# Side-chain swaps in a nanobody against a Ciona protein

The target is coiled-coil-helix-coiled-coil-helix domain-containing protein 7 from Ciona intestinalis.

Target sequence: MAGKKTTNYFNRDVNPCVEEQKESIACLEGNNYKKDKCNIPFANYQECVGFWKNVSRKRNQQGIQPAIPTLSEQEQIKRFLGDKLPYIALSDS

Starting nanobody (VHH) binder, numbered sequentially along its chain: QVQLQESGGGLVQAGGSLRLSCAASGSIESFYYMGWYRQAPGKQREFVAISTSRGTRYAGSVKGRFTISRDNAKNTVYLQMNSLEPEDTAVYYCNVRLGSGRYWGQGTQVTVSA

Co-folded model of the target and the binder:
């Protein structure tokens, strides 16, 4: 990553799982912060994080940049996988 | 084990409407994610709509024409389909997330004739 990609700290803030994270937070807020009521959205968020970490790792190993996919690339991957995506996507495609 | 029963499919002329229902039964708990997918012949199953605690989300191809709603007391999700087009022809599947698993109904056929 070249010095011009220090602008990449803004790209580092691209979180493929923002909506899934918001859903888990909304569950906590709606359940008086009782974590055991929110296992389903927690699991979905963790599955999302794990999936995109694996995608980024594979892209990095193949020399593909940016390793964290862009929003357009994220949508292409989600559309390609369809129901094989290992989490329930909450962002629009 | 959870059982899902879809109903409401059928044959309709283009421009018409159908309402699909999916009732969940078995070991009943709050279903956090309930939604609809569809599969046309020779294609993979694709997302249509989902209901969550924060709201609803739709595939771009059905936005403005389809409306998902749910009745938590009955563990039932609905899909109101308006302005149907022949390209909406597919088997429609209910999907829920319960625990670590995703559960699918057997599907209901929707056929839209020109």
């Amino acid at each position: 990553m070249a010095g011009k990609k220090t602008t990449n700290y803004f790209n580092r803030d691209v979180n493929p799982c923002v909506e899934e994270q918001k859903e888990s937070i909304a569950c906590l807020e709606g359940n008086n912060y009782k974590k055991d009521k929110c296992n389903i959205p927690f699991a979905n968020y963790q599955e999302c994080v794990g999936f995109w970490k694996n995608v980024s790792r594979k892209r990095n190993q193949q020399g593909i940049q940016p390793a964290i996919p862009t929003l357009s690339e994220q949508e292409q991957i989600k559309r390609f996988l369809g129901d094989k995506l290992p989490y329930i996507a909450l962002s629009d495609s | 084990q959870v059982q899902l029963q879809e109903s409401g499919g059928g044959l309709v002329q283009a421009g018409g409407s159908l309402r699909l229902s999916c009732a969940a039964s078995g070991s009943i708990e709050s279903f956090y994610y309930m939604g609809w997918y569809r599969q046309a012949p020779g294609k993979q199953r694709e997302f249509v709509a989902i209901s969550t605690s924060r709201g609803t989300r739709y595939a771009g191809s059905v936005k403005g024409r389809f409306t998902i709603s749910r009745d938590n007391a009955k563990n039932t999700v609905y899909l109101q389909m308006n302005s149907l087009e022949p390209e909406d022809t597919a088997v429609y599947y209910c999907n829920v997330r319960l625990g670590s698993g995703r559960y699918w109904g057997q599907g209901t056929q929707v056929t839209v004739s020109a």

All structures and outcomes here come from computational predictions of the interface, and none is measured.

## Round 1: S53P/L98D

The binder's Ser53, in CDR2, hydrogen-bonds to target Glu23 through both backbone and side chain, while Leu98, in CDR3, grazes target Ile40. Does S53P/L98D do anything to predicted binding?

Result: Yes, it strengthens predicted binding, and the variant becomes the reference, the design that later swaps build on. Pro53 makes no lasting contact, Asp98 still grazes Ile40, and binder Arg102 now meets target Tyr87. Proline may favorably stiffen CDR2, but neither swap can be credited alone.

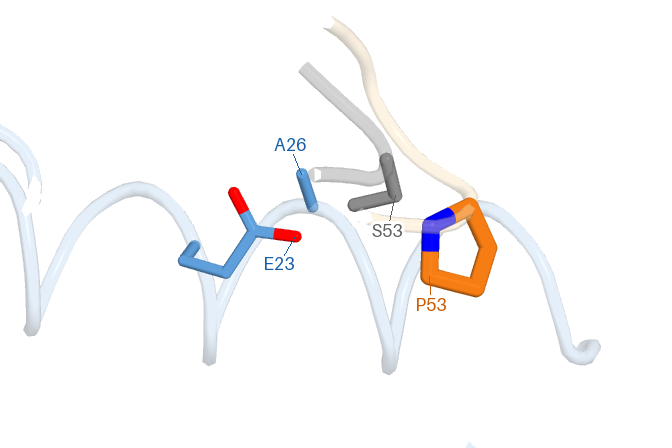
S53P, with the old side chain in gray, the new one in orange, and target Glu23 and Ala26 in blue. These views use one predicted model apiece and draw its polar contacts as dashes; only those that persist from model to model count as bonds in the text.

## Round 2: R97K

Arg97, in CDR3, touches target Ile40 and Ile88, hydrogen-bonds to Asn44 and forms a salt bridge with Glu47. What happens if we go with R97K?

Result: Modelled binding is roughly unchanged, and the reference stays. Lys97 keeps only the Glu47 and Ile88 contacts, and binder Arg102 leaves target Tyr87. The lost interactions apparently add little.

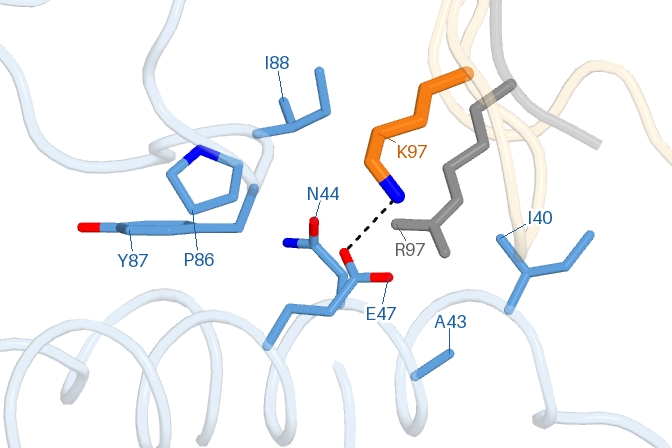
R97K among target Ile40, Asn44, Glu47 and Ile88.

## Round 3: Y32K/Y33T

In CDR1, Tyr32 hydrogen-bonds to target Glu23 and rests against Ile40 and Pro41. Its neighbor Tyr33 touches target Ile40, Pro41, Asn44, Ile88 and Leu90. How does Y32K/Y33T compare with the reference?

Result: Its predicted affinity falls far short. It cannot be placed reliably on the target, so its contacts are unknown. Losing both rings probably uncovers a largely nonpolar surface, though each swap's share is unclear.

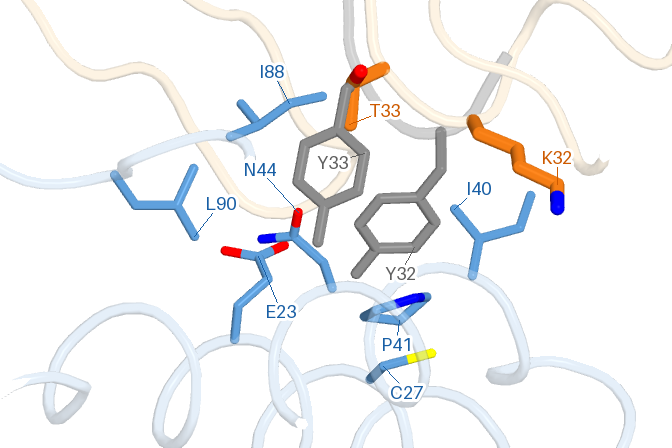
Y32K/Y33T laid onto the earlier design's pose, near target Glu23, Ile40, Pro41, Ile88 and Leu90.

## Round 4: R54G

Arg54, in CDR2, lies along the target helix at Glu23, Ala26 and Cys27, hydrogen-bonding to the Ala26 backbone. Does R54G make any difference?

Result: Yes, computed binding strengthens, and the swap joins the reference. The Gly54 backbone hydrogen-bonds to Glu23. Binder Tyr33 gains a hydrogen bond to target Asn44, while binder Arg45 loses its salt bridge with target Asp83. Small, flexible glycine may let the loop settle against the helix.

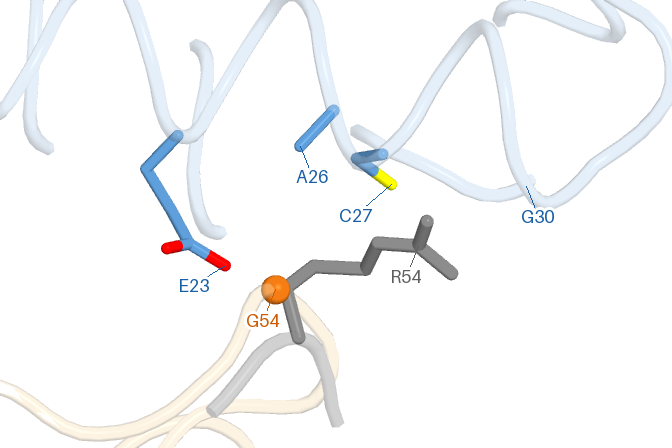
R54G beside target Glu23, Ala26, Cys27 and Gly30.

## Round 5: D98Y

The binder's Asp98 only brushes target Ile40. What happens with D98Y?

Result: Predicted binding gets weaker, so Asp98 stays. Tyr98 finds no stable partner. Binder Arg97 loses packing against target Ile40 and Asn44, and binder Gln44 leaves target Arg79, although binder Arg45 regains its bridge to target Asp83. The bulky ring may disturb CDR3 indirectly.

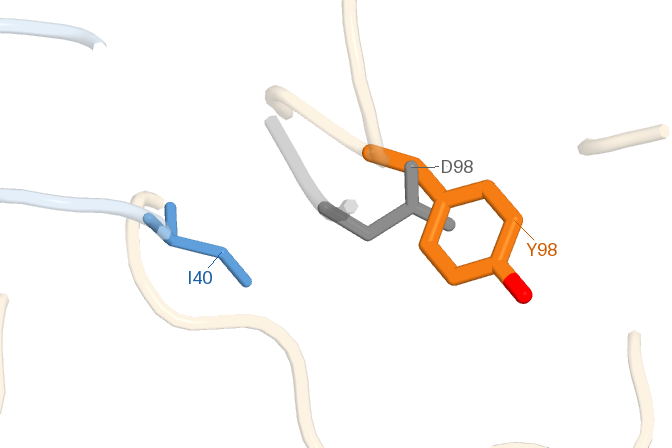
D98Y near target Ile40.

## Round 6: R57I

Arg57, in CDR2, forms salt bridges with target Glu19 and Glu23 and leans on Leu90. How does R57I compare with the reference?

Result: It falls short in expected affinity. Ile57 keeps the Leu90 contact but cannot pair with the glutamates, which likely explains the decline. Binder Gln44 also leaves target Phe80, and the returning bridge from binder Arg45 to target Asp83 does not compensate.

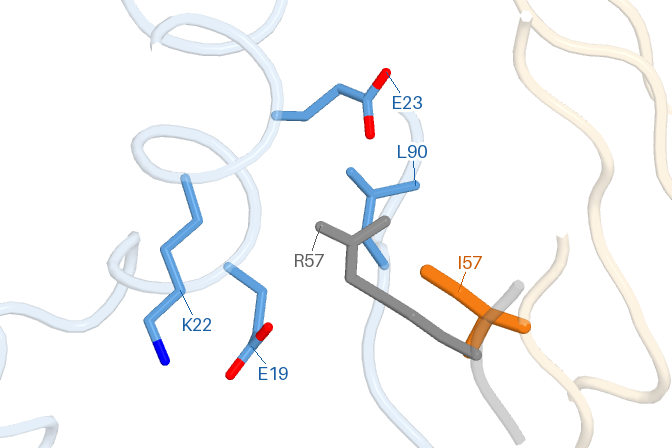
R57I with target Glu19, Lys22, Glu23 and Leu90.

## Round 7: D98H

Binder Asp98 sits at the fringe of the interface, just reaching target Ile40. Does D98H change anything?

Result: Yes, it weakens modelled binding and is dropped. His98 has no persistent contact. Binder Arg97 and Gln44 lose target Ile40 and Phe80 respectively, while binder Arg45 again pairs with target Asp83. Direct contacts do not explain why aspartate beats both tyrosine and histidine; loop shape or charge may matter.

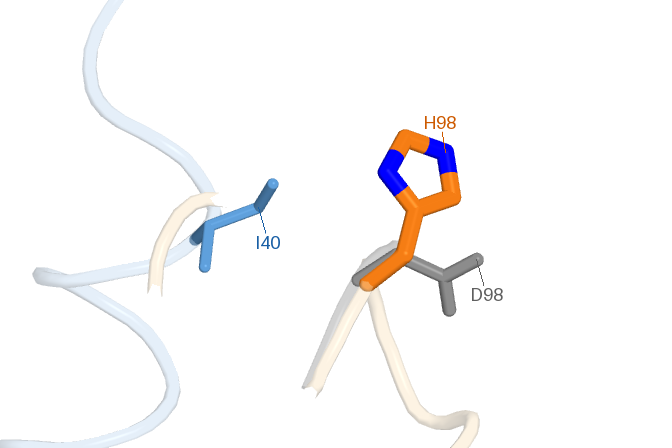
D98H near target Ile40.

## Round 8: R57N/R102L

Binder Arg57 engages target Glu19, Glu23 and Leu90. Arg102, in CDR3, hydrogen-bonds to the target's Leu85 backbone and lies along Pro86, Tyr87 and Ile88. What happens if we go with R57N/R102L?

Result: Computed binding gets weaker, and both arginines stay. Asn57 trades its salt bridges for a hydrogen bond to the Leu90 backbone, and Leu102 reaches only Ile88. Binder Tyr33 also loses its hydrogen bond to target Asn44. Either shorter, uncharged side chain could be responsible.

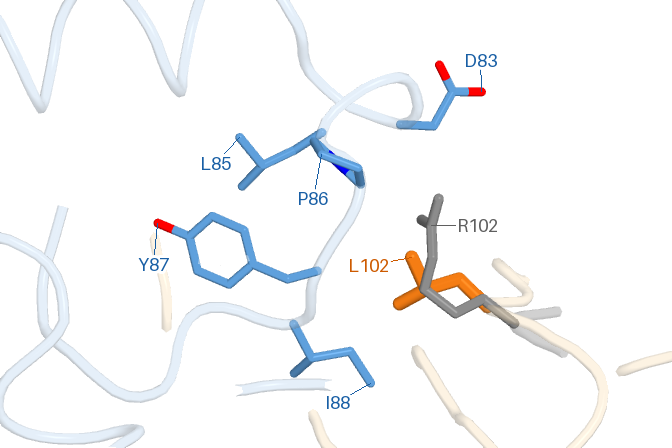
R102L beside target Asp83, Leu85, Pro86, Tyr87 and Ile88.

## Round 9: R102N

Binder Arg102 follows the target loop from Leu85 to Ile88. How does R102N alone compare with the reference?

Result: It trails the reference in predicted affinity. Asn102 holds no steady contact, and binder Tyr33, Gln44 and Arg97 each lose an interaction. Asparagine is probably too short and polar to lie along this largely nonpolar loop.

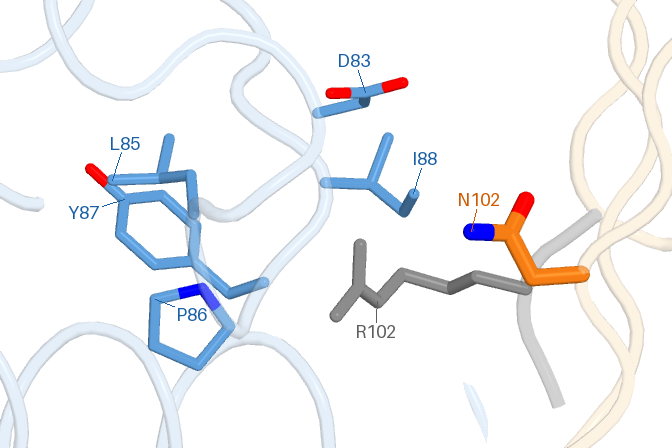
R102N beside target Asp83 and the stretch from Leu85 to Ile88.

## Round 10: Y33G

Binder Tyr33 sits against target Ile40, Ile88 and Leu90 and hydrogen-bonds to Asn44. Does Y33G have any effect?

Result: Yes, it greatly weakens predicted binding and is discarded. No dependable arrangement of the complex emerges. The ring seems to span nonpolar side chains from a target helix and loop, where glycine would leave a gap.

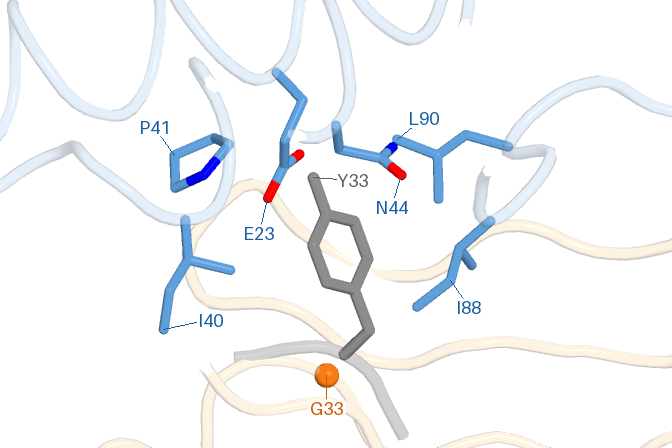
Y33G among target Ile40, Asn44, Ile88 and Leu90.

## Round 11: R97A

Binder Arg97 contacts target Ile40 and Ile88, hydrogen-bonds to Asn44 and pairs with Glu47. What happens with R97A?

Result: Modelled binding improves greatly, and this becomes the reference. Ala97 touches only Ile88. New hydrogen bonds link binder Arg57 to the target's Glu19 backbone, the binder's Gly60 backbone to target Asp92, and binder Trp104 to target Asp83. Meanwhile, binder Arg102 releases target Leu85 and Pro86, and binder Gln44 leaves target Phe80.

Since lysine only matches arginine here, a long, charged side chain may cost more than its salt bridge returns. Alanine plausibly lets the whole binder seat better.

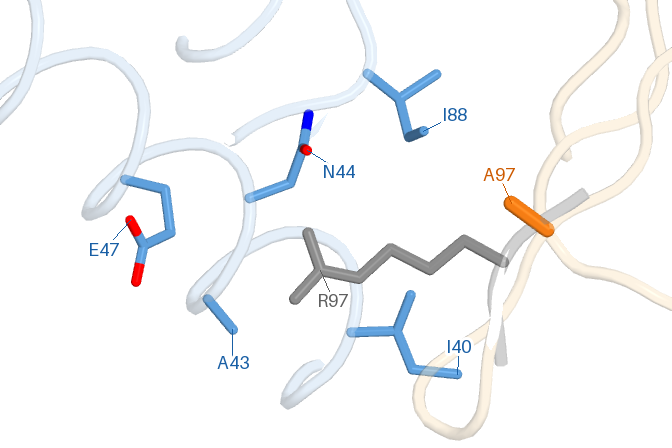
R97A facing target Ile40, Asn44, Glu47 and Ile88.

## Round 12: Y33R/G99W

Binder Tyr33 nestles among target Ile40, Asn44, Ile88 and Leu90, while Gly99, in CDR3, skims Ile40. How does Y33R/G99W compare with the reference?

Result: It falls far short in computed affinity. Arg33 touches Ile88 and hydrogen-bonds to the target's Ala89 backbone, and Trp99 meets Ile40. Binder Arg102 gains contacts, but binder Tyr32, Phe47 and Thr52 each lose packing. Arginine probably suits the nonpolar patch poorly, though tryptophan's bulk may contribute.

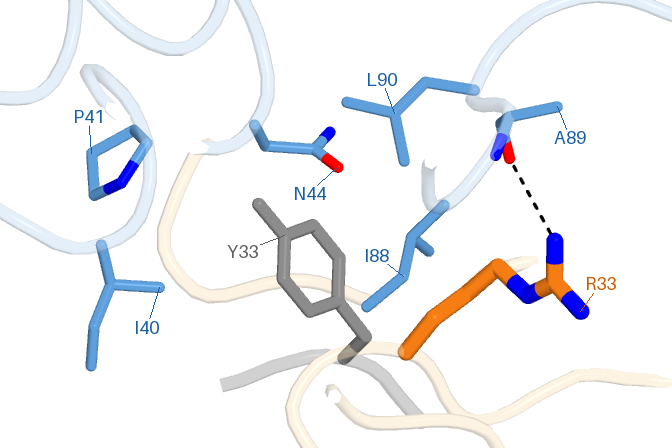
Y33R with target Ile40, Asn44, Ile88, Ala89 and Leu90.

## Round 13: Y32R/R102Y

Binder Tyr32 hydrogen-bonds to target Glu23 and covers Ile40 and Pro41, while binder Arg102 now touches only target Ile88. Does Y32R/R102Y do anything?

Result: Yes, it sharply weakens expected binding, and the reference stands. The binder's placement is too uncertain to read contacts. Arginine may replace the Tyr32 ring poorly, but the two swaps cannot be separated.

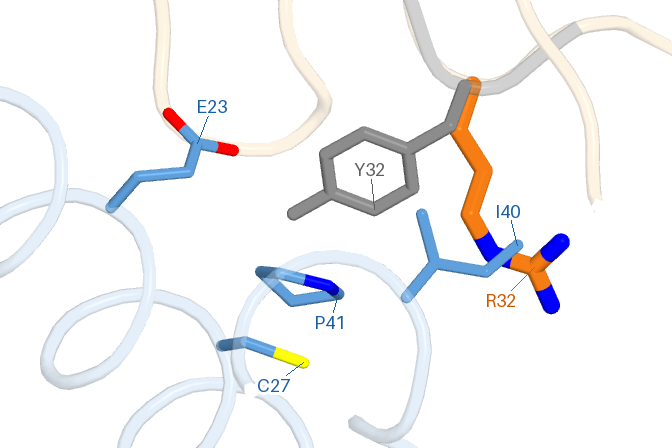
Y32R laid onto the earlier design's pose, near target Glu23, Cys27, Ile40 and Pro41.

## Round 14: Y33T/T52Y

Binder Tyr33 contacts target Ile40, Asn44, Ile88 and Leu90. Thr52, in CDR2, rests against target Glu23 and hydrogen-bonds to it. What happens if we go with Y33T/T52Y?

Result: Predicted binding gets much weaker, with no trustworthy pose, and neither swap is kept. Threonine may underfill the space Tyr33 leaves, while Tyr52 may crowd Glu23.

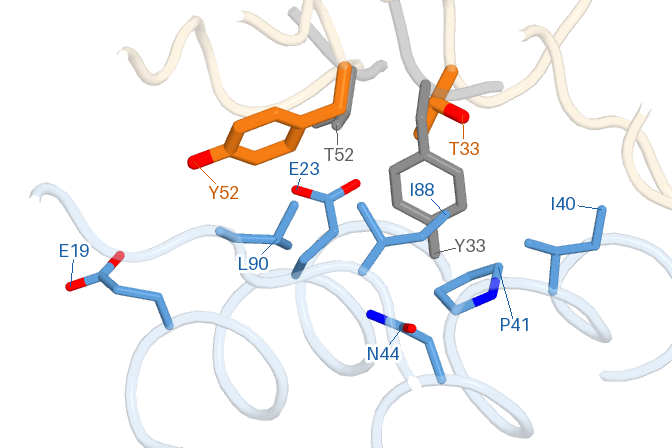
Y33T/T52Y with target Glu23, Ile40, Asn44, Ile88 and Leu90.

## Round 15: T52D/A59H

Binder Thr52 hydrogen-bonds to target Glu23, and Ala59, also in CDR2, lightly touches target Asp92. How does T52D/A59H compare with the reference?

Result: Its modelled affinity is far below that of the reference, and its position on the target is unresolved. Asp52 may repel Glu23, although this round alone cannot exclude harm from His59.

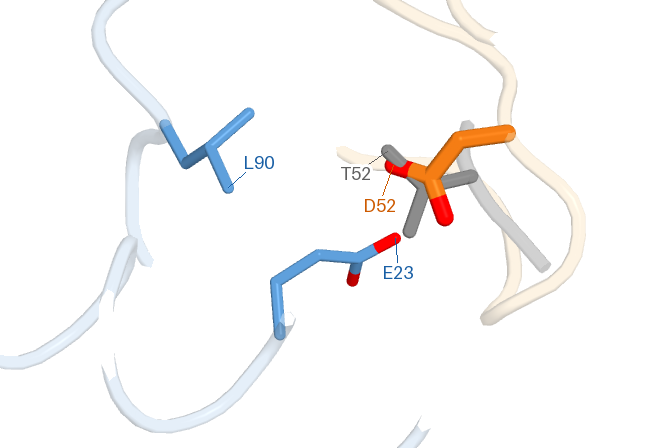
The T52D swap of this pair, near target Glu23 and Leu90.

## Round 16: T52D

Binder Thr52 offers target Glu23 a small, neutral hydrogen-bonding partner. Does T52D do anything by itself?

Result: Yes, it severely weakens computed binding, again without a reliable pose, so Thr52 stays. This swap suffices for a large loss, probably because it sets one negative charge against another. The effect of A59H alone remains unknown.

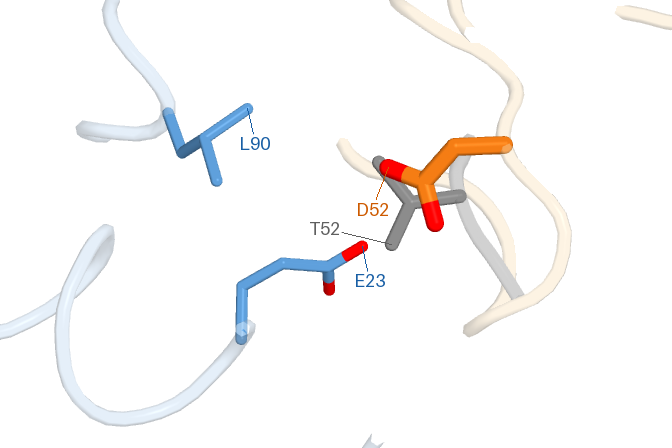
T52D alone, near target Glu23 and Leu90.

## Round 17: Y32W/G54I

Binder Tyr32 touches target Glu23, Ile40 and Pro41, and both it and the binder's Gly54 backbone hydrogen-bond to Glu23. What happens with Y32W/G54I?

Result: Predicted binding gets far weaker, and the reference holds. Trp32 still hydrogen-bonds to Glu23 and contacts target Cys27, Ile40 and Pro41. Ile54 lies against target Glu23, Ala26 and Cys27 but lacks the backbone hydrogen bond. Binder Arg57 and Trp104 lose their hydrogen bonds to target Glu19 and Asp83 respectively. Added bulk from either swap may shift the binder out of its seat.

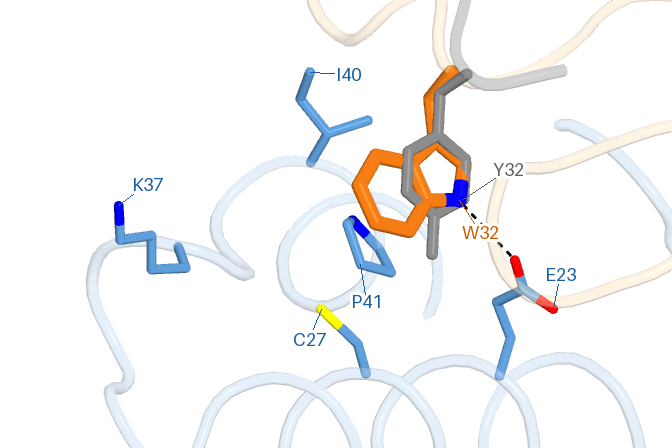
Y32W among target Glu23, Cys27, Ile40 and Pro41.

## What does this target want from a binder?

The best design is the round 11 reference, S53P/R54G/R97A/L98D. It is predicted to bind far better than the start, with a confidently modelled interface.

Final sequence: QVQLQESGGGLVQAGGSLRLSCAASGSIESFYYMGWYRQAPGKQREFVAISTPGGTRYAGSVKGRFTISRDNAKNTVYLQMNSLEPEDTAVYYCNVADGSGRYWGQGTQVTVSA

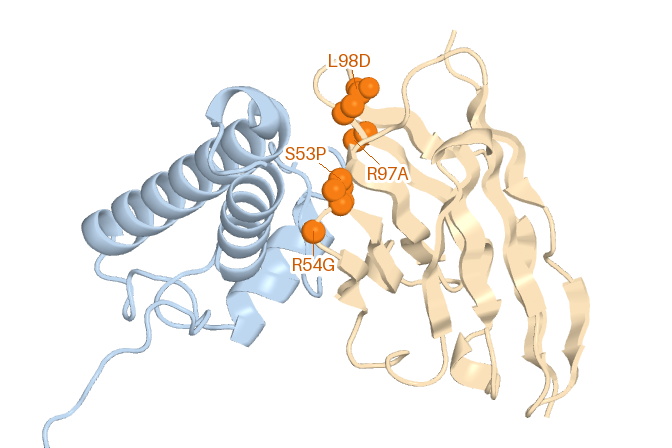
The whole final complex, with the target pale blue, the binder pale orange and the side chains that differ from the start as orange spheres.

The predictions favor tyrosines at binder positions 32 and 33, covering target Ile40, Pro41, Ile88 and Leu90. Every variant replacing either fares far worse, although only Tyr33 is changed alone.

Facing the acidic helix that carries target Glu19 and Glu23, they favor a positive Arg57, a small, neutral Thr52 and a Gly54 whose backbone can hydrogen-bond. In CDR3, they favor a small Ala97 and a long Arg102, both against target Ile88. Binder Pro53 and Asp98 help as a pair. The binder's framework residues Gln44, Phe47, Gly60 and Trp104 extend the interface but are untested.

The predictions argue against removing the CDR1 tyrosines, placing an acid at binder position 52, removing the charge at 57, putting rings at 98, or enlarging 32 and 54 together. A side chain with many contacts can still be worth trimming: removing the arginines at 54 and 97 improves predicted binding in each case.